The target is a phage tail protein from Alphaproteobacteria, possibly a single domain of it.

Target sequence: MMAGEQLGRLLLIKLGDGASPGPEVFTNLCGLKDRSFDLSANSVDTTKPSCTNPGGPVQKTSRPGIVSRTFSGSGTFVSSAAMKAFMVHVNDATVFNAQVVVPGLGTYEGSFFAANFTLDGSMEDDLQFSGSFEAADALTFTAEV

Starting minibinder sequence: SLSALVERMEREGYSAKEIARELIERLEFLADRISEDPDLSQQFAFAVEGFADTEEDEEAGTISPEEIEEANERILGSLKYIVRQLQ

Folding the sequences together gives this model.
């Protein structure tokens, strides 16, 4: 196991086969070149005016609000079982199960949908894709041991 | 039968990975029957791709032993389901 530093290409998204009944199997979405996982929360302003010095400076205070989790990626389109199943979800605008594997940290699992997906063709290059996958609900995190 | 094979291997202490490998090899000879059911075809394809992915991740040391075991158990469960549907 590498000590501390992690290779960026090991940040993965795995797609579930949607099995029910039977255990769901997750496989890599292949072909990714660029990838990012964005974990964010909106700020909710909690700043209060001063009761003792109403005209003076006020310290900004905040608390976390609505959270979001987004995996973005681009790469070469590879016609794997995972990509074929994913494209059905893109075409039908349906939610699917996925895992985002963060090397050295752990795995986020839950429901996602394709918020954006683009296929780019040119005469001189292989078919390219780009897309963003947004968590449809809270993700379950399992720490790497 | 494949179900009997699985039960025997489990009694003899084979791992989920070893049993999954055996089932994949045997089920490839039933590919024509599996292809007749799109859901089973997808589940089998995911199991095969997932098994290969898990082996690569294990060799690279990029996933924990707990993650390896969970993945192999899910793959084995999926393959057992396919076997039951082909009876």
């Amino acid at each position: 196991m590498m000590a501390g530093e992690q290779l960026g290409r090991l940040l993965l998204i795995k797609l579930g086969d949607g099995a029910s009944p039977g255990p769901e199997v997750f496989t890599n979405l292949c072909g990714l070149k660029d990838r990012s996982f964005d974990l964010s929360a909106n700020s909710v302003d909690t700043t209060k005016p001063s009761c003792t010095n109403p005209g003076g400076p006020v310290q900004k205070t905040s608390r976390p609000g609505i959270v979001s989790r987004t995996f973005s990626g681009s790469g070469t389109f590879v016609s794997s079982a995972a990509m074929k199943a994913f494209m059905v979800h893109v075409n039908d605008a349906t939610v699917f199960n996925a895992q985002v594997v963060v090397p050295g940290l752990g795995t986020y699992e839950g429901s996602f949908f394709a918020a954006n997906f683009t296929l780019d063709g040119s005469m001189e290059d292989d078919l390219q894709f780009s897309g963003s996958f947004e968590a449809a609900d809270a993700l379950t995190f399992t720490a790497e041991v | 039968s494949l179900s009997a094979l699985v039960e025997r291997m489990e009694r003899e202490g084979y791992s989920a990975k070893e049993i999954a490998r055996e089932l994949i090899e045997r089920l490839e000879f039933l590919a024509d029957r599996i292809s007749e059911d799109p859901d089973l075809s997808q589940q089998f394809a995911f199991a095969v791709e997932g098994f290969a992915d898990t082996e690569e991740d294990e060799e690279a040391g990029t996933i924990s032993p707990e993650e390896i075991e969970e993945a192999n158990e899910r793959i084995l469960g999926s393959l057992k389901y396919i076997v039951r549907q082909l009876q």

The structures and binding outcomes here are all predictions, with no measurements behind them.

The first mutant, G50->W in helix 3 of the binder, is predicted to bind far more weakly than the starting design. G50 lies against target F26 and T27 with only marginal contact, and with tryptophan in its place the complex cannot be modelled reliably. Glycine has no side chain, so it probably lets the helix approach the target strand more closely than an indole ring would allow. The starting sequence remains the working design.

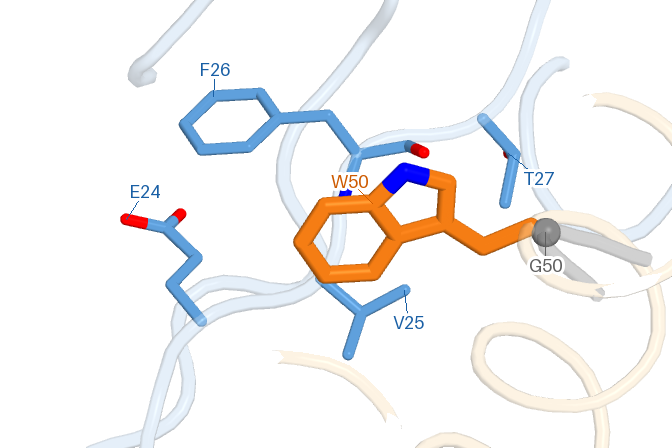
G50->W laid onto the earlier design's pose, with the old residue in gray, the new side chain in orange and target E24, V25, F26 and T27 in blue. Dashes in these pictures mark polar contacts in a single prediction; the text follows the consensus of the predictions, so the two can differ.

E67->Q, in helix 4, is computed to be favorable. The glutamate hydrogen bonds to target T107 but sits near another negative charge, target E144. Glutamine has much the same shape and keeps the hydrogen bond without the charge, while binder S64 now rests against E144. Relief of repulsion is the likely benefit, and Q67 enters the working design.

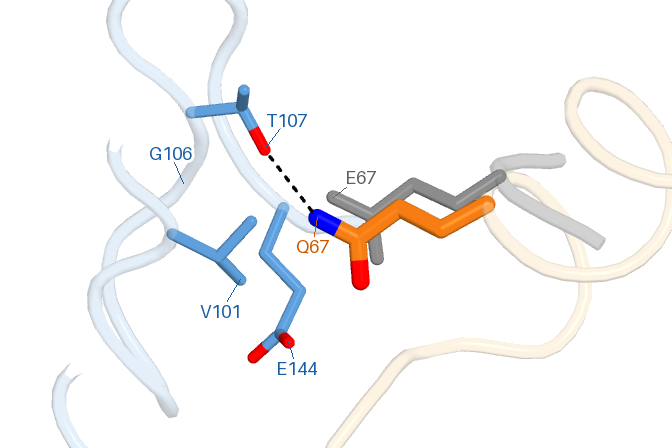
E67->Q with target V101, G106, T107 and E144.

With D57->L in helix 3, predicted binding is stronger. The aspartate forms a salt bridge with target K14, which leucine gives up for nonpolar contact with target L12. A charged group must shed some water to pair up, so the short aspartate's bridge may be worth less than covering a hydrophobic side chain. L57 is carried forward.

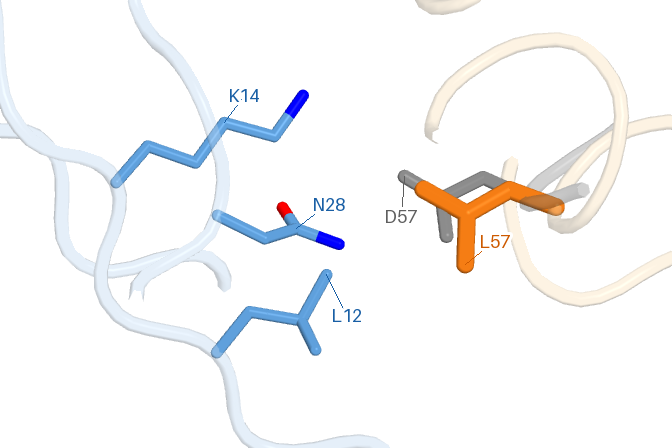
D57->L beside target L12, K14 and N28.

G77->M, in helix 4, is expected to reduce affinity. Glycine only grazes target P23, whereas methionine packs against it. Elsewhere, however, binder Q43 loses contact with target A19, and binder Y81 with target P21. The added bulk seems to buy one local contact at the expense of the fit along this target loop. G77 stays.

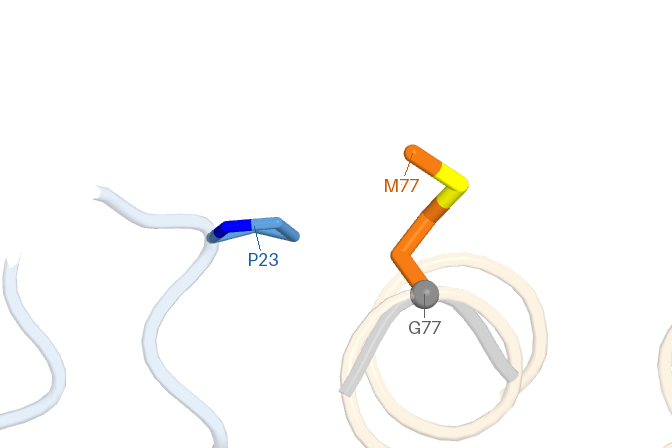
G77->M next to target P23.

The helix 3 mutation A47->I is predicted to be harmful. Isoleucine makes no more of its marginal contact with target V25 than alanine does, but its neighbors shift. Binder F46 gains packing with target V25, and binder E49 with target T27. Against that, binder Q42 loses its hydrogen bond to the target D17 backbone, binder Q43 leaves target A19, and the backbone hydrogen bond from F46 to T27 breaks. The branched side chain may alter how the helix is seated, and A47 is retained.

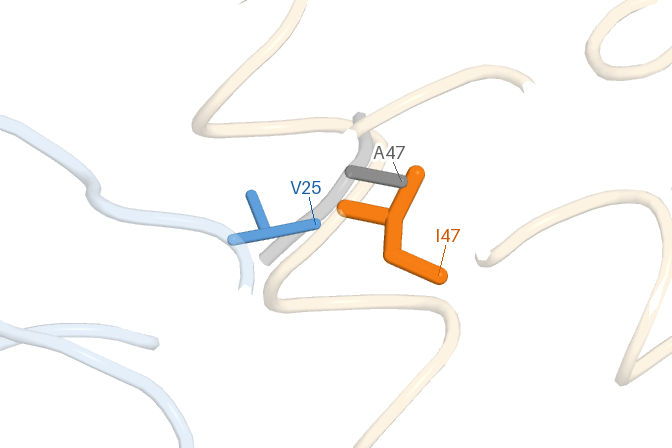
A47->I next to target V25.

Q43->R, also in helix 3, is expected to enhance affinity. Both residues lie against target A19, but arginine adds a hydrogen bond to the backbone of target P21. Its length and its hydrogen bond donors plausibly suit a loop with an available carbonyl oxygen. Binder E70 now comes near the like charge of target E109, evidently without cancelling the gain. R43 joins L57 and Q67 in the working design.

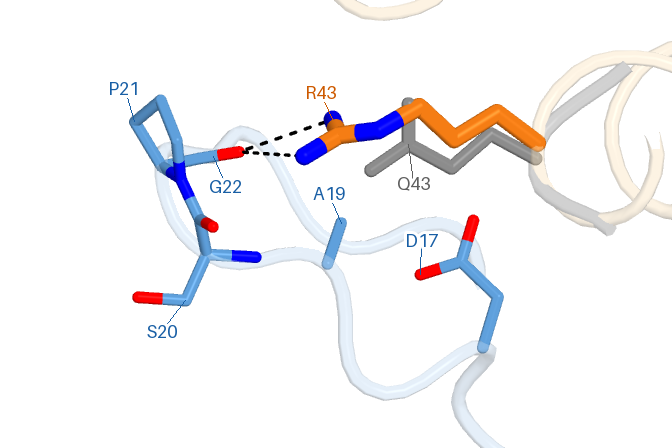
Q43->R with target D17, A19, S20, P21 and G22.

A45->Y in helix 3 leaves predicted binding about the same. Alanine only brushes target A81, and the much larger tyrosine does no more, which suggests that the ring is accommodated away from the interface. Binder E70 is no longer close to target E109, but no net benefit follows. The working design keeps A45.

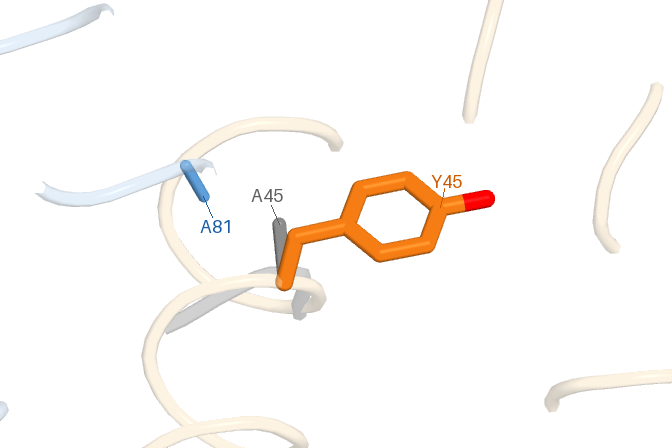
A45->Y near target A81.

The mutant F46->M is predicted to bind more weakly. From helix 3, the phenylalanine ring fills a site formed by target L15, G16, D17 and T27 together with the helical A81, A82 and A85, and the residue also makes a backbone hydrogen bond to T27. Methionine reaches only D17, A81 and A82 and loses that bond. Although it is hydrophobic, its thin, flexible chain probably cannot cover the surface that a broad ring does. New contact between binder D53 and target T27 does not make up the difference, so F46 stays.

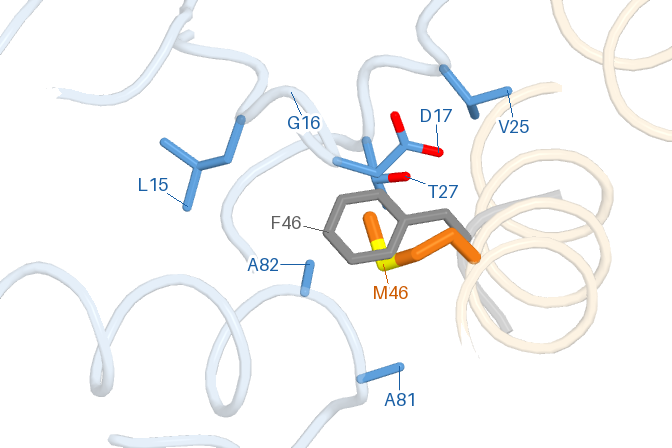
F46->M among target L15, G16, D17, V25, T27, A81 and A82.

Q42->H, one turn earlier in helix 3, is computed to be neutral. Histidine preserves glutamine's hydrogen bond to the backbone of target D17 and adds some packing against the same residue. Either polar side chain appears able to serve here, and the extra contact brings no clear advantage. Q42 is kept.

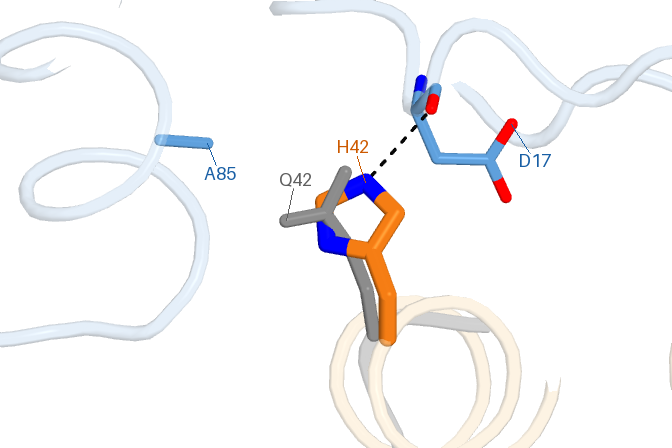
Q42->H with target D17 and A85.

In helix 4, S78->A is predicted to be harmless, though no improvement. Serine sits at the fringe of target D17, P23 and V25, and alanine remains just within reach of the latter two. The hydroxyl makes no hydrogen bond to the target, which may be why it is dispensable. The working design is unchanged.

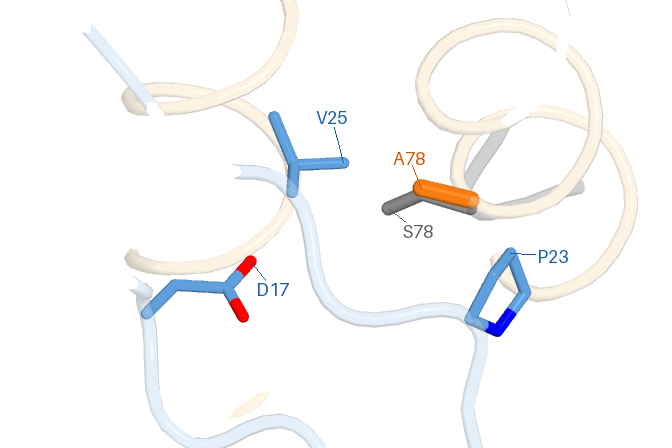
S78->A near target D17, P23 and V25.

A45->G has little effect on predicted affinity. Contact with target A81 remains marginal. Target E109 loses both its salt bridge with binder R74 and its proximity to the like charge of binder E70, changes that might offset each other. Since glycine, alanine and tyrosine all fare alike, the side chain at binder position 45 seems to contribute little, and alanine remains.

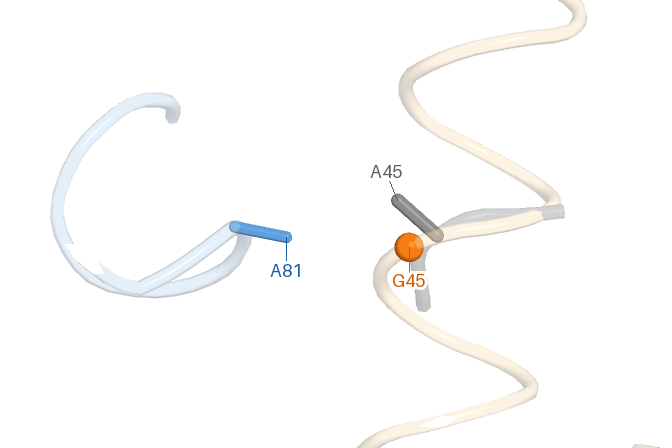
A45->G near target A81.

With T62->Y, in the loop between helices 3 and 4, predicted binding is essentially unchanged. Threonine and tyrosine both rest against target L10, and in the mutant binder E49 also contacts target T27. The ring finds no further partner, so the smaller residue may already supply what this spot can use. T62 is retained.

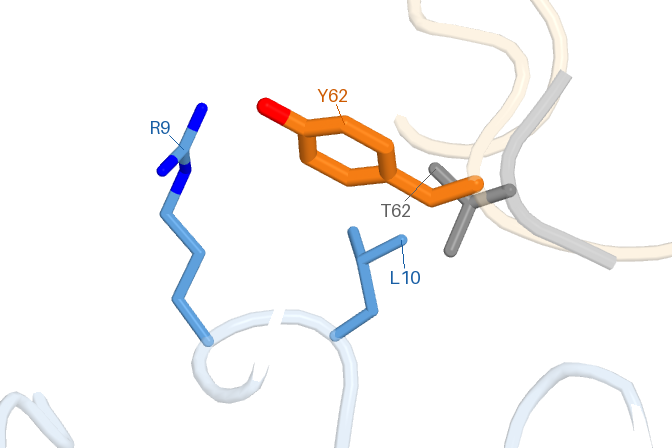
T62->Y beside target R9 and L10.

R43->M is computed to be unfavorable. Methionine maintains the contact with target A19 but has no side-chain donor for the backbone of target P21. Glutamine and methionine both touch A19, both lack the P21 bond, and both fall behind arginine. Taken together, they point to that hydrogen bond as arginine's advantage, and R43 stays.

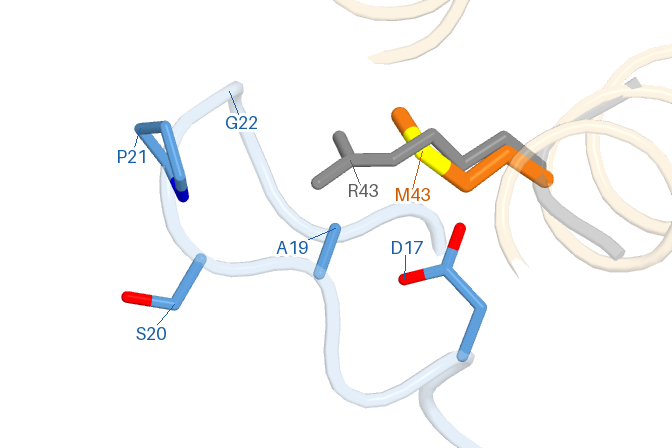
R43->M with target D17, A19, S20, P21 and G22.

G50->Y is expected to reduce affinity sharply. In the working design the glycine just skims target T27, while the tyrosine mutant yields no trustworthy bound structure from which to read new contacts. As with tryptophan, the likely problem is a lack of room between the binder helix and the target strand. The mutation is discarded.

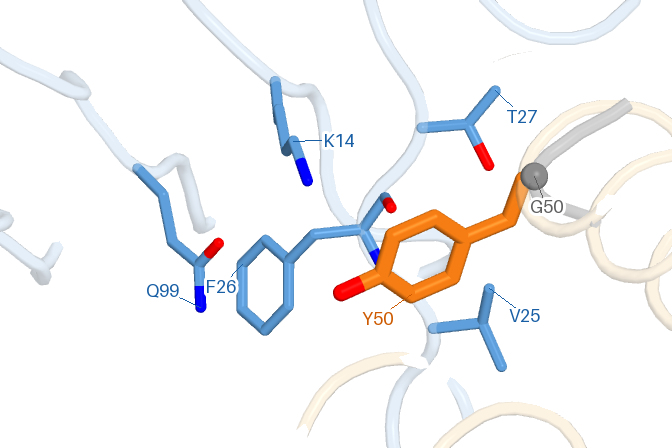
G50->Y laid onto the earlier design's pose, with target K14, V25, F26, T27 and Q99.

The mutant Q67->H is predicted to bind about as tightly as the working design. Glutamine's hydrogen bond to target T107 gives way to one between histidine and target K14, and binder I63 gains contact with target P103. This looks like an even exchange, implying that T107 is not an essential partner. Q67 remains.

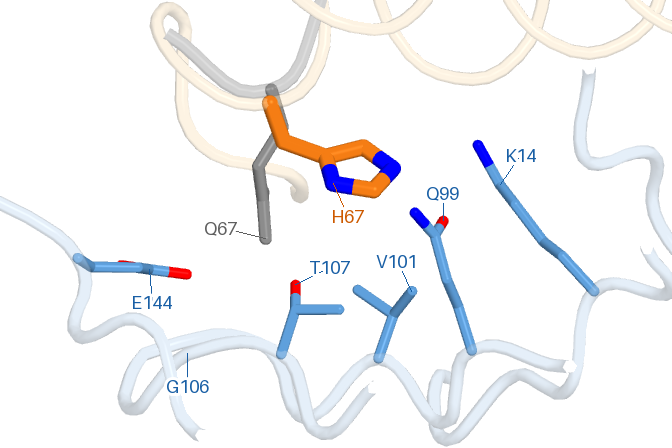
Q67->H among target K14, Q99, V101, G106, T107 and E144.

For F46->H, predicted binding is far weaker. Of the whole site that phenylalanine occupies, histidine contacts only target D17, and the backbone hydrogen bond to target T27 is gone. The loss spreads along the helix, as binder Q42 lets go of the D17 backbone and binder R43 leaves target A19. Histidine is aromatic but smaller and more polar, probably a poor match for a surface lined with alanines. Along with the methionine mutant, this suggests that the site needs both breadth and hydrophobicity. F46 is kept.

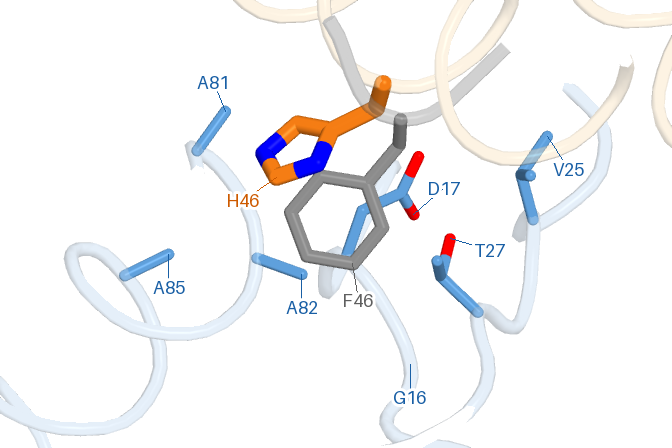
F46->H among target G16, D17, V25, T27, A81, A82 and A85.

L57->E is computed to be neither favorable nor unfavorable. Leucine's contact with target L12 is replaced by a salt bridge to target K14 and a hydrogen bond to target N28, while binder R74 gains contact with target P23. Negative charge alone therefore cannot explain why aspartate does less well here. Glutamate is longer by one methylene, which may let it reach its polar partners well enough to match leucine's packing. The working design keeps L57.

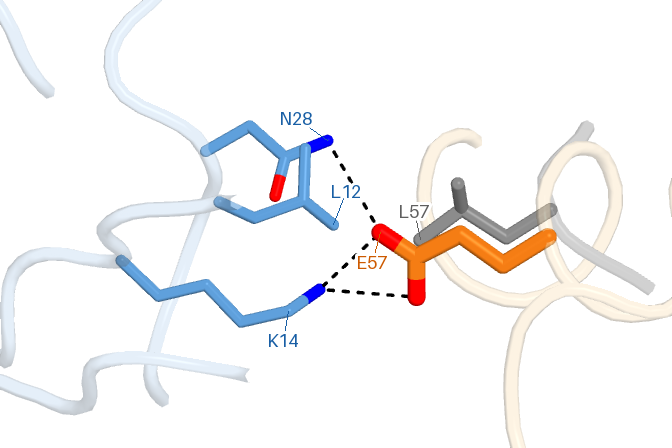
L57->E beside target L12, K14 and N28.

Q67->Y is expected to leave affinity much as it is. Tyrosine gives up the bond to target T107, lays its ring against target K14 and V101, and hydrogen bonds to target Q99. Binder I63 and R74 pick up contacts with target P103 and P23, respectively, and binder E70 is no longer near target E109. These additions do not explain the absence of a gain. Glutamine, histidine and tyrosine fare alike with different partners, so what matters at position 67 may mainly be avoiding a negative charge. Q67 is retained.

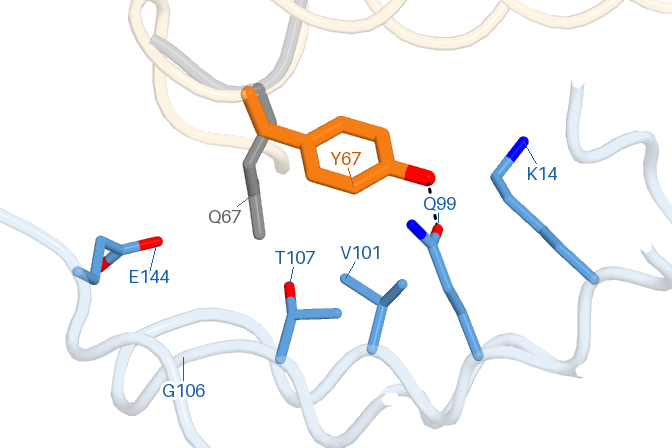
Q67->Y among target K14, Q99, V101, G106, T107 and E144.

G50->I is predicted to be very harmful. Where glycine allows a light touch on target T27, isoleucine leaves the binder without a dependable placement on the target. A branched aliphatic side chain thus fails as the aromatic ones do, which points to bulk as the shared cause. G50 stays.

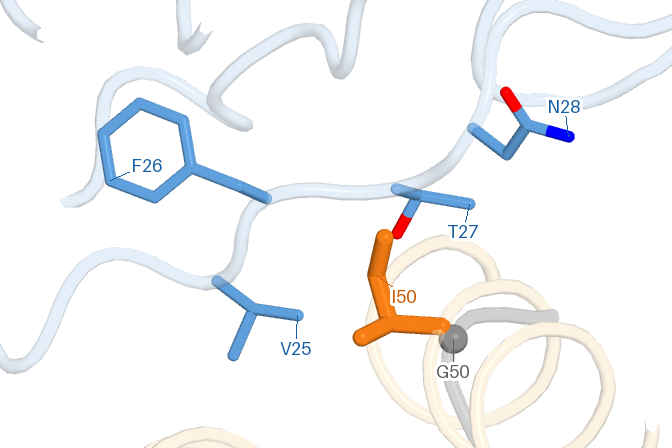
G50->I laid onto the earlier design's pose, with target V25, F26, T27 and N28.

The best design overall carries Q43->R, D57->L and E67->Q. It is predicted to bind far more tightly than the starting design, and its interface is modelled with confidence.

Final sequence: SLSALVERMEREGYSAKEIARELIERLEFLADRISEDPDLSQRFAFAVEGFADTEELEEAGTISPEQIEEANERILGSLKYIVRQLQ

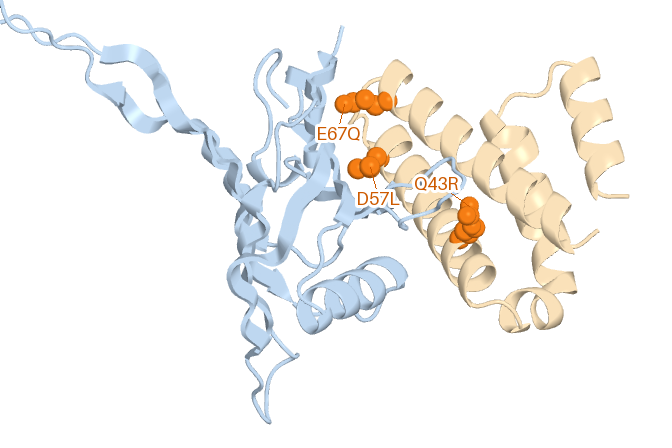
The whole final complex, with the target in pale blue, the binder in pale orange and the changed side chains R43, L57 and Q67 as orange spheres.

Against this target, the predictions favor a binder whose helix 3 lies close to the surface. That calls for a broad hydrophobic ring at binder position 46, where phenylalanine spans target L15 to D17, T27 and the helical alanines, and for glycine at position 50, facing target T27. Position 43 does best with a long hydrogen bond donor, arginine, that reaches the target P21 backbone. Position 57 accepts either leucine against target L12 or glutamate reaching target K14 and N28. Position 67 takes glutamine, histidine or tyrosine about equally well.

Around these, the modelled interface includes hydrogen bonds from binder Q42, E49 and D53 to the target backbone, a salt bridge from binder R74 to target E109, and packing of binder I75 and Y81 against target V25 and P21. Of these residues only Q42 is varied, so the importance of the others is inferred from structure alone. Binder positions 42, 45, 62 and 78 tolerate the substitutions tried without gaining from them.

The predictions argue most strongly against bulk at binder position 50 and a small polar ring at 46. They also disfavor methionine at 43 or 46, aspartate at 57, a negative charge at 67 near target E144, and larger side chains at 47 and 77 that cost contacts with the target loop from D17 to P21.